User: The target is bacterial dihydrofolate reductase.

Target sequence: MRISAIAAIDQRGVLGKNNTIPWHLPADLKYFKKITLNHAVVMGSKTYASIGKPLPHRTNIILSKNPKYSAEGCLVFSSPKESIDYAKNHGIEEFFVIGGAQIFKAFWPSITKIYLTKIDTIVEGGDTWFPSLGSEWTLTNSDCFTADEKNPYDYCFCEYIKHNG

Starting binder: DPDDAFFESMLRLLRYMRSEAPDYAEQFDRLIARIEALQRAGEGLPPLGLRAMRRFLERLARRDPEMEDFLEMFVVQFVQGSPD

Folding the sequences together gives this model.
């Protein structure tokens, strides 16, 4: 089973500001669907409580330490290990970590592939960061686009693979 | 103001969706006006705005399956940028 992260960042690694994505880039939102569709996705319970709807055509996994937490249409686990063990035992081929920042951090030791959208901007006052990629990460694909009427930034869809020792 | 920035993120996304779905422009305009009113009403109201936006997008997707993409955009916008 592959454990992948999918995220978008500015030039400095900013992931978020004020509990949301700090840019408007519809192309990236469409890309997220394309990459994750028909796979498993994992997210935190605080964020899910605000939105209250599973992503269609995906296995939705929520992490919560609250033993009373439940969400219709979702699987709920109390730890990354429990969610990973479940996914392995149920034939899940790819497991997408979709955020937020604490969830990326919690799964970081297990992530072996990153789908990373790099947006050509610098967010003023960003408060949430994606983990730094060290030399163990290799860029394997990059697909770049210039700004247009609907997408007011230049951006690249990048893929990174982790080297195992 | 963090609450103002959060409301502005909701409004930017709603205005985009309105432009992509002109047949529903009046419905989007009513929701946008409601979110703007919540923003003017003061601090601590972004959860009400999220709930209103979610309910609207769910109703729209039930009527028109092509609008399911908007519900997905909403989820991604507020999940991926979260510190939690």
């Amino acid at each position: 089973m592959r454990i992948s992260a999918i995220a978008a960042i500015d030039q400095r690694g900013v992931l978020g500001k004020n509990n949301t994505i700090p840019w408007h880039l519809p192309a990236d939102l469409k890309y997220f669907k394309k990459i994750t569709l028909n796979h498993a996705v994992v997210m935190g319970s605080k964020t899910y409580a605000s939105i209250g709807k599973p992503l269609p055509h995906r296995t939705n996994i929520i992490l919560s330490k609250n033993p009373k937490y439940s969400a219709e249409g979702c699987l709920v686990f109390s730890s990354p290990k429990e969610s990973i063990d479940y996914a392995k035992n149920h034939g899940i081929e790819e497991f997408f970590v979709i955020g937020g920042a604490q969830i990326f951090k919690a799964f970081w030791p297990s992530i072996t592939k990153i789908y990373l959208t790099k947006i050509d901007t610098i967010v003023e006052g960003g408060d949430t960061w994606f983990p730094s990629l060290g030399s163990e990460w290799t860029l394997t694909n990059s697909d770049c686009f210039t700004a247009d009427e609907k997408n007011p930034y230049d951006y690249c869809f990048c893929e990174y693979i982790k080297h195992n020792g | 103001d963090p609450d103002d920035a959060f409301f502005e993120s909701m409004l930017r996304l709603l205005r985009y969706m309105r432009s992509e779905a002109p047949d529903y422009a009046e419905q989007f305009d009513r929701l946008i006006a409601r979110i703007e009113a919540l923003q003017r009403a003061g601090e601590g109201l972004p959860p009400l705005g999220l709930r209103a936006m979610r309910r609207f997008l769910e109703r729209l997707a039930r009527r028109d399956p092509e609008m399911e993409d908007f519900l997905e955009m909403f989820v991604v916008q507020f999940v991926q940028g979260s510190p939690d």

Reply: All structures and binding effects here are computed rather than measured.

User: What do p.Glu68Arg, p.Leu71Pro and p.Glu72Leu do to the binder? Glu68 touches the target's Pro56, Leu71 its Lys53, and Glu72 forms a salt bridge with its Arg58.

Reply: Predicted affinity falls sharply, so the starting binder remains the template. Leu72 lies against the target's Leu29, Phe32 and Lys33 but cannot pair with Arg58. Arg68 brings positive charge near Lys33, and Pro71 loses contact and may distort its helix. Any of these could contribute.

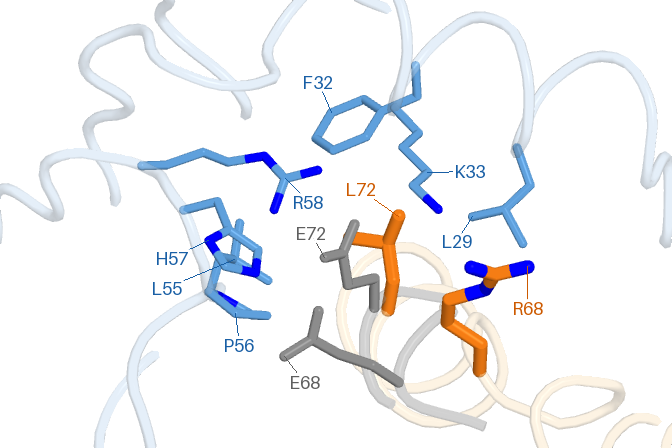
The changes p.Glu72Leu and p.Glu68Arg near target Lys33 and Arg58, with old side chains gray, new ones orange and target residues blue. Throughout, dashed lines are the polar contacts of just the one model drawn; the discussion ignores those that don't recur across predictions.

User: What about p.Ala5Ser, p.Phe6Ile and p.Arg12Gln? Phe6 rests on the target's Asn19 and Thr20, while Ala5 and Arg12 only graze the target.

Reply: Predicted affinity holds steady, and the template stays. Ser5 and Ile6 meet the target's Asn18, and Gln12 its His24, perhaps trading one modest set of contacts for another.

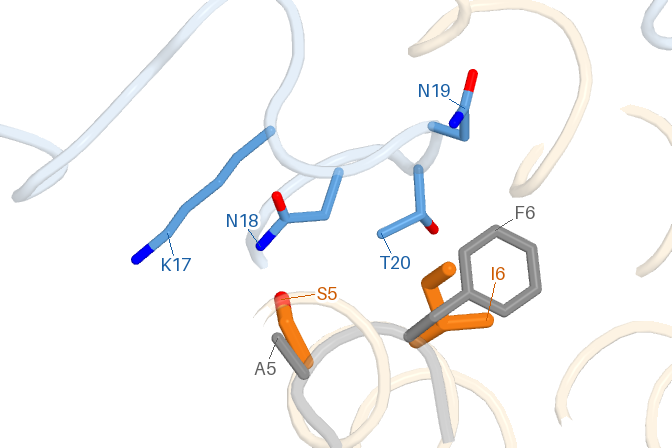
The changes p.Phe6Ile and p.Ala5Ser beside target Asn18, Asn19 and Thr20.

User: And p.Asp4Arg with p.Glu58Asp? Asp4 has no stable contact, and Glu58 leans on the target's Lys53.

Reply: There is no real predicted change, so neither is kept. Arg4 makes no lasting contact either. Asp58 forms a salt bridge with Lys53, but ion pairs exposed to water often add little.

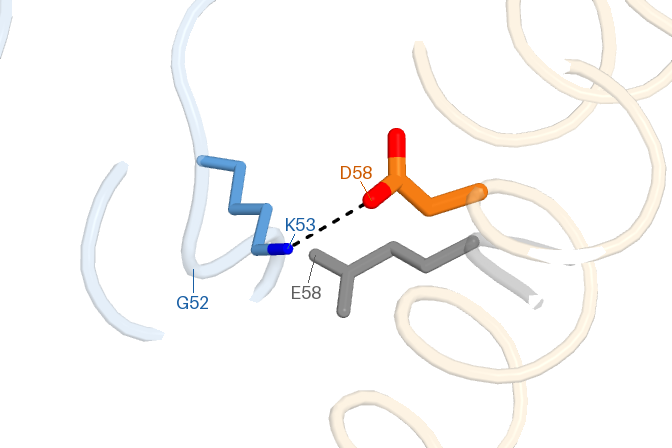
The change p.Glu58Asp beside target Gly52 and Lys53.

User: How do p.Gln80Glu and p.Asp84Glu fare? Gln80 hydrogen-bonds to the target's backbone at Ile6 and Ile98, and Asp84 touches its Lys46 and Gly100.

Reply: They bring a large predicted loss and are dropped. Glu84 gains a salt bridge with Lys46, but Glu80 gives up those backbone bonds and sits near the target's Asp28. Burying an acid beside another acid is the likely cost.

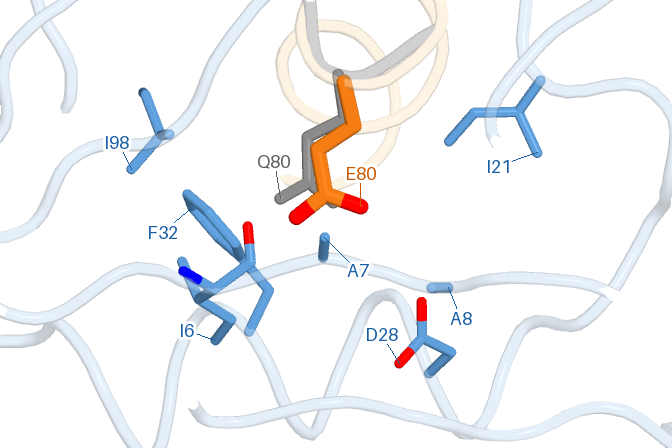
The change p.Gln80Glu among target Ile6, Asp28, Phe32 and Ile98.

User: What happens with p.Ala5Asp and p.Glu72Asp? Ala5 brushes the target's Asn18, and Glu72 touches its Lys33, Leu55 and Pro56 while pairing with Arg58.

Reply: Predicted affinity rises, and this design becomes the template. Asp5 adds a salt bridge to the target's Lys17 and a hydrogen bond to Asn18. Asp72 keeps the Arg58 bridge with a shorter, less flexible side chain. Either could account for the gain.

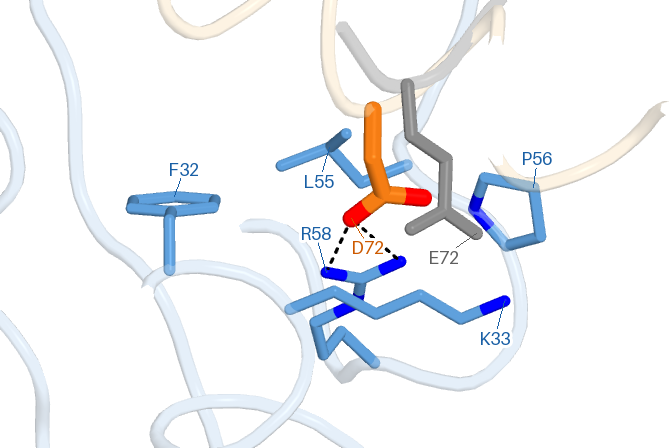
The change p.Glu72Asp near target Lys33, Leu55 and Arg58.

User: What about p.Arg12Asn, p.Gly81Val and p.Asp84Ser? Arg12 skims the target's His24, Gly81 lies lightly along its loop around Thr20, and Asp84 touches its Lys46.

Reply: This is a predicted loss, leaving the template as it is. Asn12 and Ser84 contact His24 and Lys46, respectively. Val81 presses into the target loop, and the binder's Gln77 loses its hydrogen bonds to Thr20, which suggests crowding.

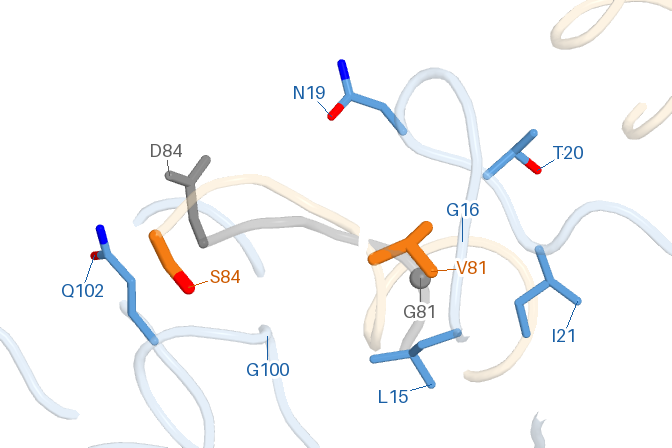
The changes p.Gly81Val and p.Asp84Ser with target Leu15, Asn19, Thr20 and Gln102.

User: And p.Arg54Glu with p.Val76Leu? Arg54 hydrogen-bonds to the backbone of the target's Ile51, and Val76 sits against its Leu29 and Phe32.

Reply: Predicted affinity falls, and both are discarded. Glu54 touches the target's Lys53 but cannot donate a hydrogen bond to a backbone carbonyl. Leu76 keeps the same partners, though its bulk may be why the binder's Gln80 loses touch with Phe32.

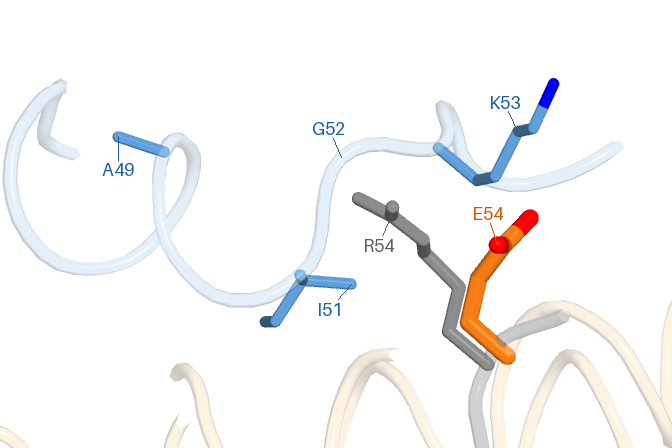
The change p.Arg54Glu beside target Ile51, Gly52 and Lys53.

User: What do p.Leu71Met and p.Asp84Asn do? Leu71 now hardly reaches the target's Pro56, and Asp84 rests on its Lys46.

Reply: They leave predicted affinity about level and are not adopted. Met71 finds no steady partner. Asn84 still touches Lys46 and adds a backbone bond to the target's Gly100, so the charge at binder position 84 seems dispensable.

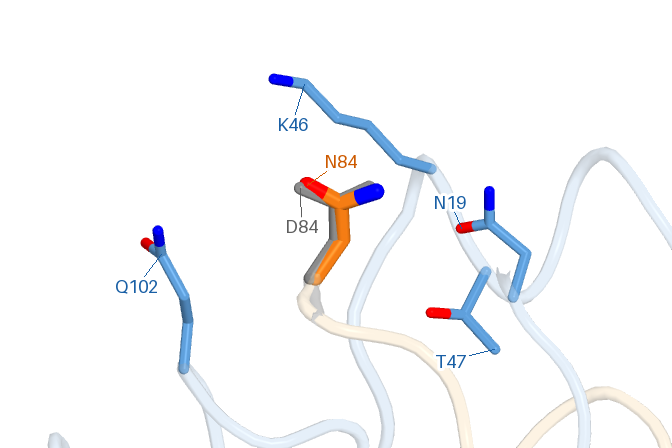
The change p.Asp84Asn near target Lys46, Thr47 and Gln102.

User: How about p.Val79Ile, p.Gln80Arg and p.Pro83Lys? Val79 contacts the target's Thr47 and Ile98, Gln80 its Ile6, Ile21 and Phe32, and Pro83 its Asn19 and Gln102.

Reply: Neither a gain nor a loss is predicted, so the template stands. Ile79 also reaches the target's Met43 and Ile51, while Arg80 pairs with its Asp28 and Lys83 with its Asp127. The cost of stripping water from these charges may cancel the benefit, and the binder's Gln77 again loses its bonds to Thr20.

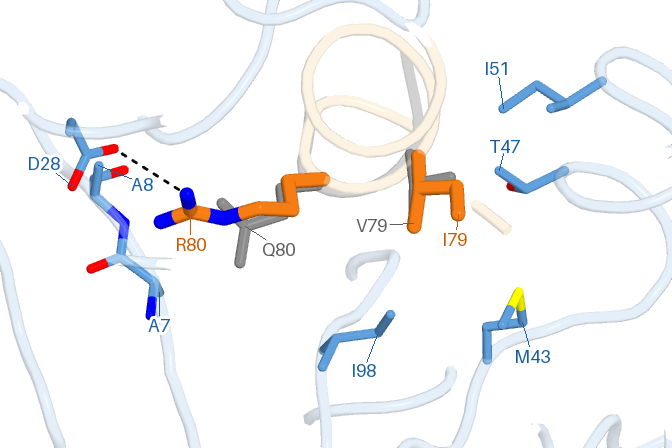
The changes p.Gln80Arg and p.Val79Ile among target Asp28, Met43, Ile51 and Ile98.

User: What of p.Phe6Tyr, p.Asp72Ala and p.Met73Val? Phe6 touches the target's Asn19 and Thr20, Asp72 pairs with its Arg58, and Met73 covers its Leu29 and Lys30.

Reply: The result is a predicted loss, and none is kept. Tyr6 has the same neighbours, but Ala72 forfeits the salt bridge and Val73 reaches only Leu29. The missing acid is a plausible cause, though reduced packing could matter too.

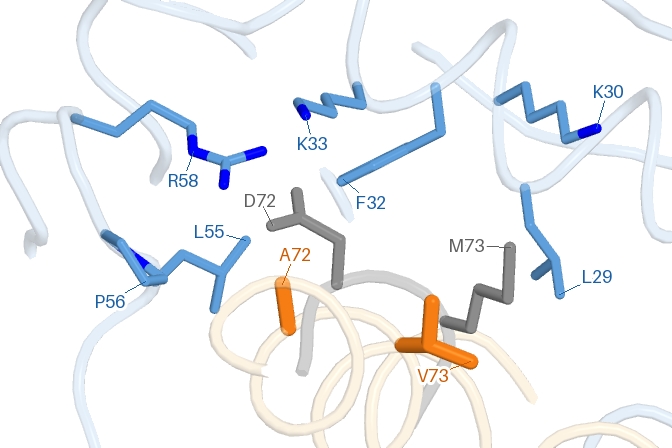
The changes p.Asp72Ala and p.Met73Val near target Leu29, Lys30 and Arg58.

User: And p.Glu20Ala, p.Phe74His and p.Gln77Leu? Glu20 pairs with the target's Lys150, Phe74 lies on its Ile51, and Gln77 hydrogen-bonds to its Thr20 and Ile21.

Reply: Predicted affinity falls steeply, and the template is unchanged. Ala20 loses the salt bridge, His74 scarcely meets Ile51, and Leu77 retains only the hydrogen bonds made by its backbone. Polar and greasy contacts weaken together, so the blame cannot be assigned.

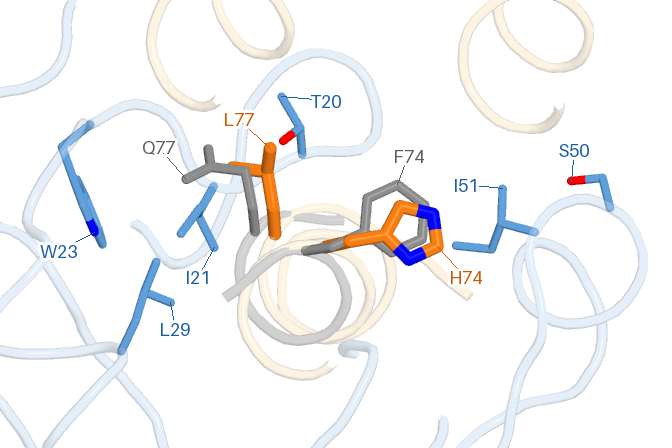
The changes p.Gln77Leu and p.Phe74His beside target Thr20, Ile21 and Ile51.

User: What happens with p.Gln77Phe and p.Gly81Tyr? Gln77 bonds to the target's Thr20 and Ile21, and Gly81 skirts the same loop.

Reply: A large predicted loss follows, so both are set aside. Phe77 touches Ile21 without any hydrogen bonds, and Tyr81 lies against the target's Asn19, Thr20 and Ile21. The binder's Ser82 also loses its backbone bond to the target's Ala101. The rings are probably too bulky here.

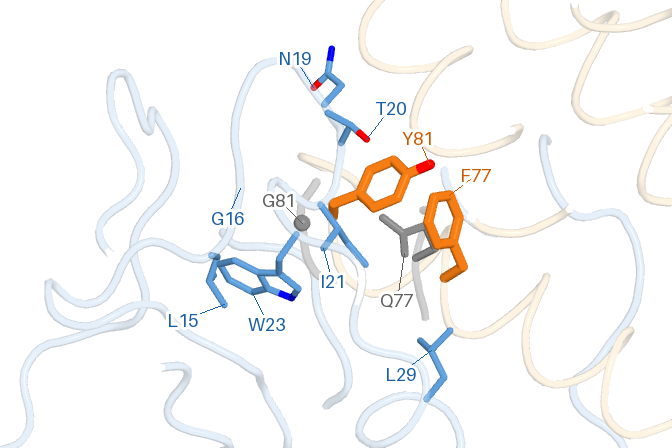
The changes p.Gly81Tyr and p.Gln77Phe against target Asn19, Thr20 and Ile21.

User: What about p.Gln77Val with p.Asp84Tyr? Gln77 has those same bonds, and Asp84 touches the target's Lys46.

Reply: Predicted affinity barely moves, and the template carries on. Tyr84 stays on Lys46. Val77 keeps a backbone bond to the target's Thr20 and nestles against its Ile21 and Leu29. Glutamine's side-chain bonds therefore look replaceable, perhaps when the substitute is compact.

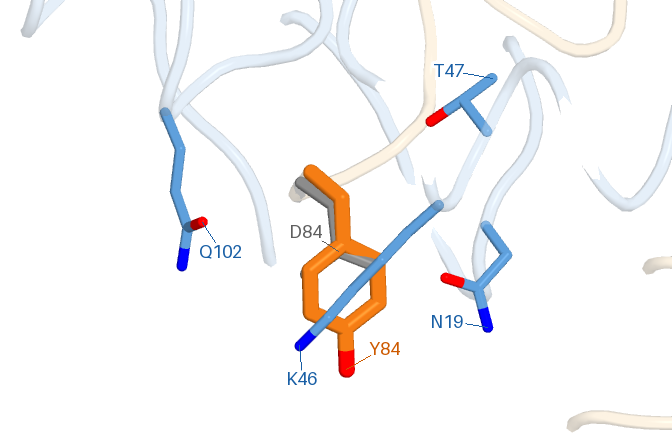
The change p.Asp84Tyr near target Lys46, Thr47 and Gln102.

User: How do p.Glu20Gln and p.Asp69Phe fare? Glu20 forms a salt bridge with the target's Lys150, and Asp69 with its Lys33.

Reply: Predicted affinity falls, so neither goes forward. Gln20 only brushes Lys150, and Phe69 lies along the target's Lys30 and Lys33. That packing apparently fails to repay the lost charge pairing.

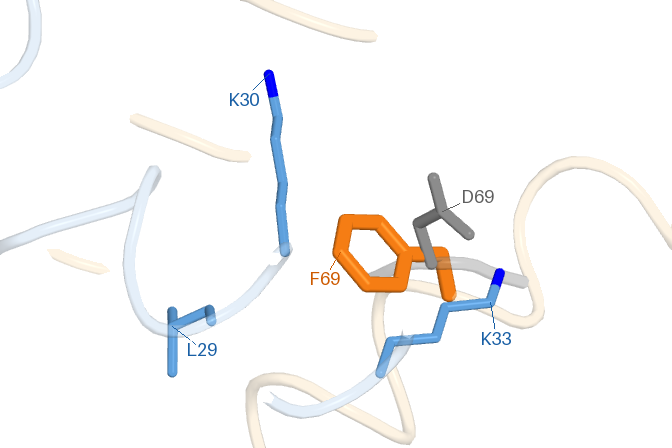
The change p.Asp69Phe beside target Lys30 and Lys33.

User: And p.Val75Leu, p.Val79Ile and p.Gln80Met? Val75 touches the target's Ile51 and Leu55, Val79 its Thr47 and Ile98, and Gln80 its Ile21, Phe32 and Ile6 backbone.

Reply: Together they give a predicted gain and form the new template. On the target, Leu75 contacts Lys53, Leu55 and Pro56, Ile79 contacts Thr47, Ile51 and Leu55, and Met80 contacts Ile21, Thr47 and Ile98. Nonpolar side chains probably fill this greasy cleft better, although no change is tested alone. The gain comes despite the binder's Asp5 losing its polar contacts.

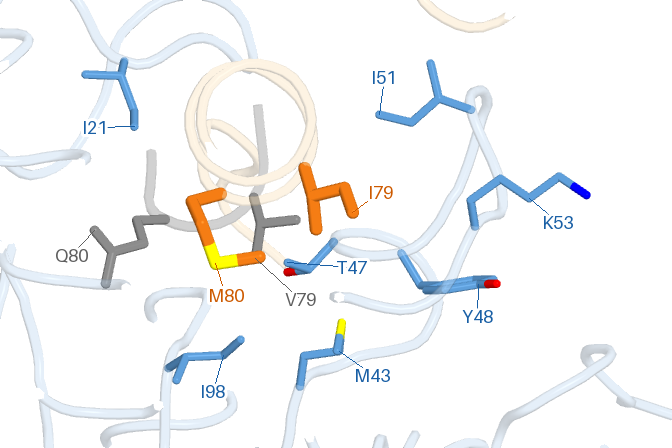
The changes p.Gln80Met and p.Val79Ile among target Ile21, Thr47, Ile51 and Ile98.

User: What do p.Phe6Ile and p.Asp72Glu do? Phe6 rests on the target's Thr20, and Asp72 touches its Lys33 and pairs with Arg58.

Reply: They cause a predicted loss, and the template is retained. Ile6 only grazes the target, while Glu72 keeps the same partners. Since Ile6 was tolerated earlier and Asp72 arrived with a predicted gain, the shorter acid may fit better, though the contacts do not show why.

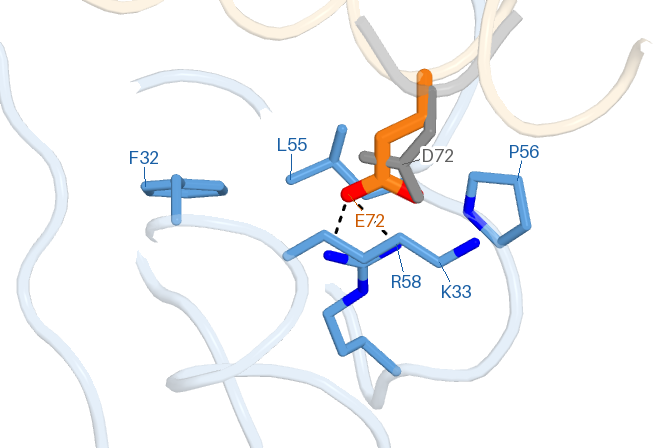
The change p.Asp72Glu near target Lys33 and Arg58.

User: What about p.Pro2His, p.Tyr16Phe and p.Met80Val? Pro2 touches the target's Asn18, Tyr16 hydrogen-bonds to its Lys30, and Met80 contacts its Ile21, Thr47 and Ile98.

Reply: Predicted affinity is essentially unchanged, so the template stays. His2 adds a hydrogen bond to Asn18. Phe16 loses the Lys30 bond but still sits on the target's His24, Pro26 and Lys150, and Val80 meets its Phe32 and Ile98. Preserving nonpolar contact may be enough at binder positions 16 and 80.

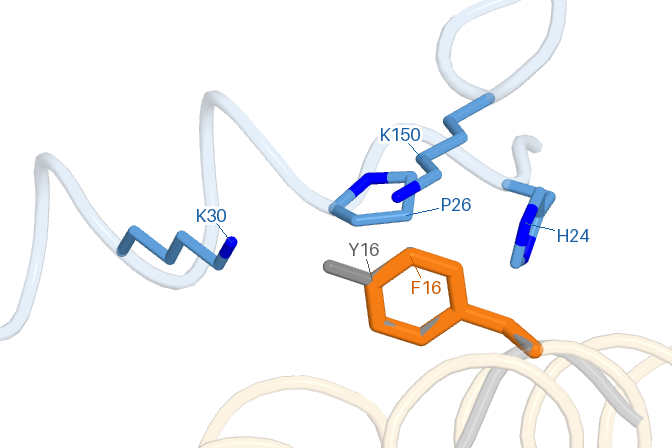
The change p.Tyr16Phe beside target His24, Pro26, Lys30 and Lys150.

User: Which design is best overall?

Reply: The one carrying p.Ala5Asp, p.Glu72Asp, p.Val75Leu, p.Val79Ile and p.Gln80Met, which shows a large predicted gain over the start and a confidently modelled interface.

Final binder: DPDDDFFESMLRLLRYMRSEAPDYAEQFDRLIARIEALQRAGEGLPPLGLRAMRRFLERLARRDPEMEDFLDMFLVQFIMGSPD

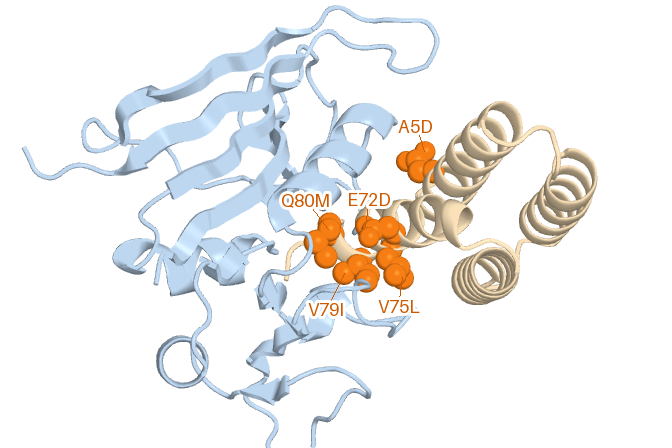
The whole final complex, with the target pale blue, the binder pale orange and side chains that differ from the start as orange spheres.

User: What does this target want from a binder?

Reply: The predictions favor a nonpolar face on the binder's fourth helix. Met73 and Val76 cover the target's Leu29, Phe74 meets its Ile51, and Leu75, Ile79 and Met80 fill the cleft lined by its Ile21, Ile51, Leu55 and Ile98.

Around that core, they favor acids at binder positions 20, 69 and 72, facing the target's Lys150, Lys33 and Arg58, with aspartate apparently best at 72. They also favor keeping the binder's Arg54 as a hydrogen-bond donor, a ring at 16, glutamine or compact valine at 77, and glycine at 81. Position 84 tolerates varied side chains.

Predicted losses argue against an acid at 80 near the target's Asp28, bulk at 77 or 81, and proline or added positive charge early in the fourth helix. These changes all come in groups, so each position's role remains an inference.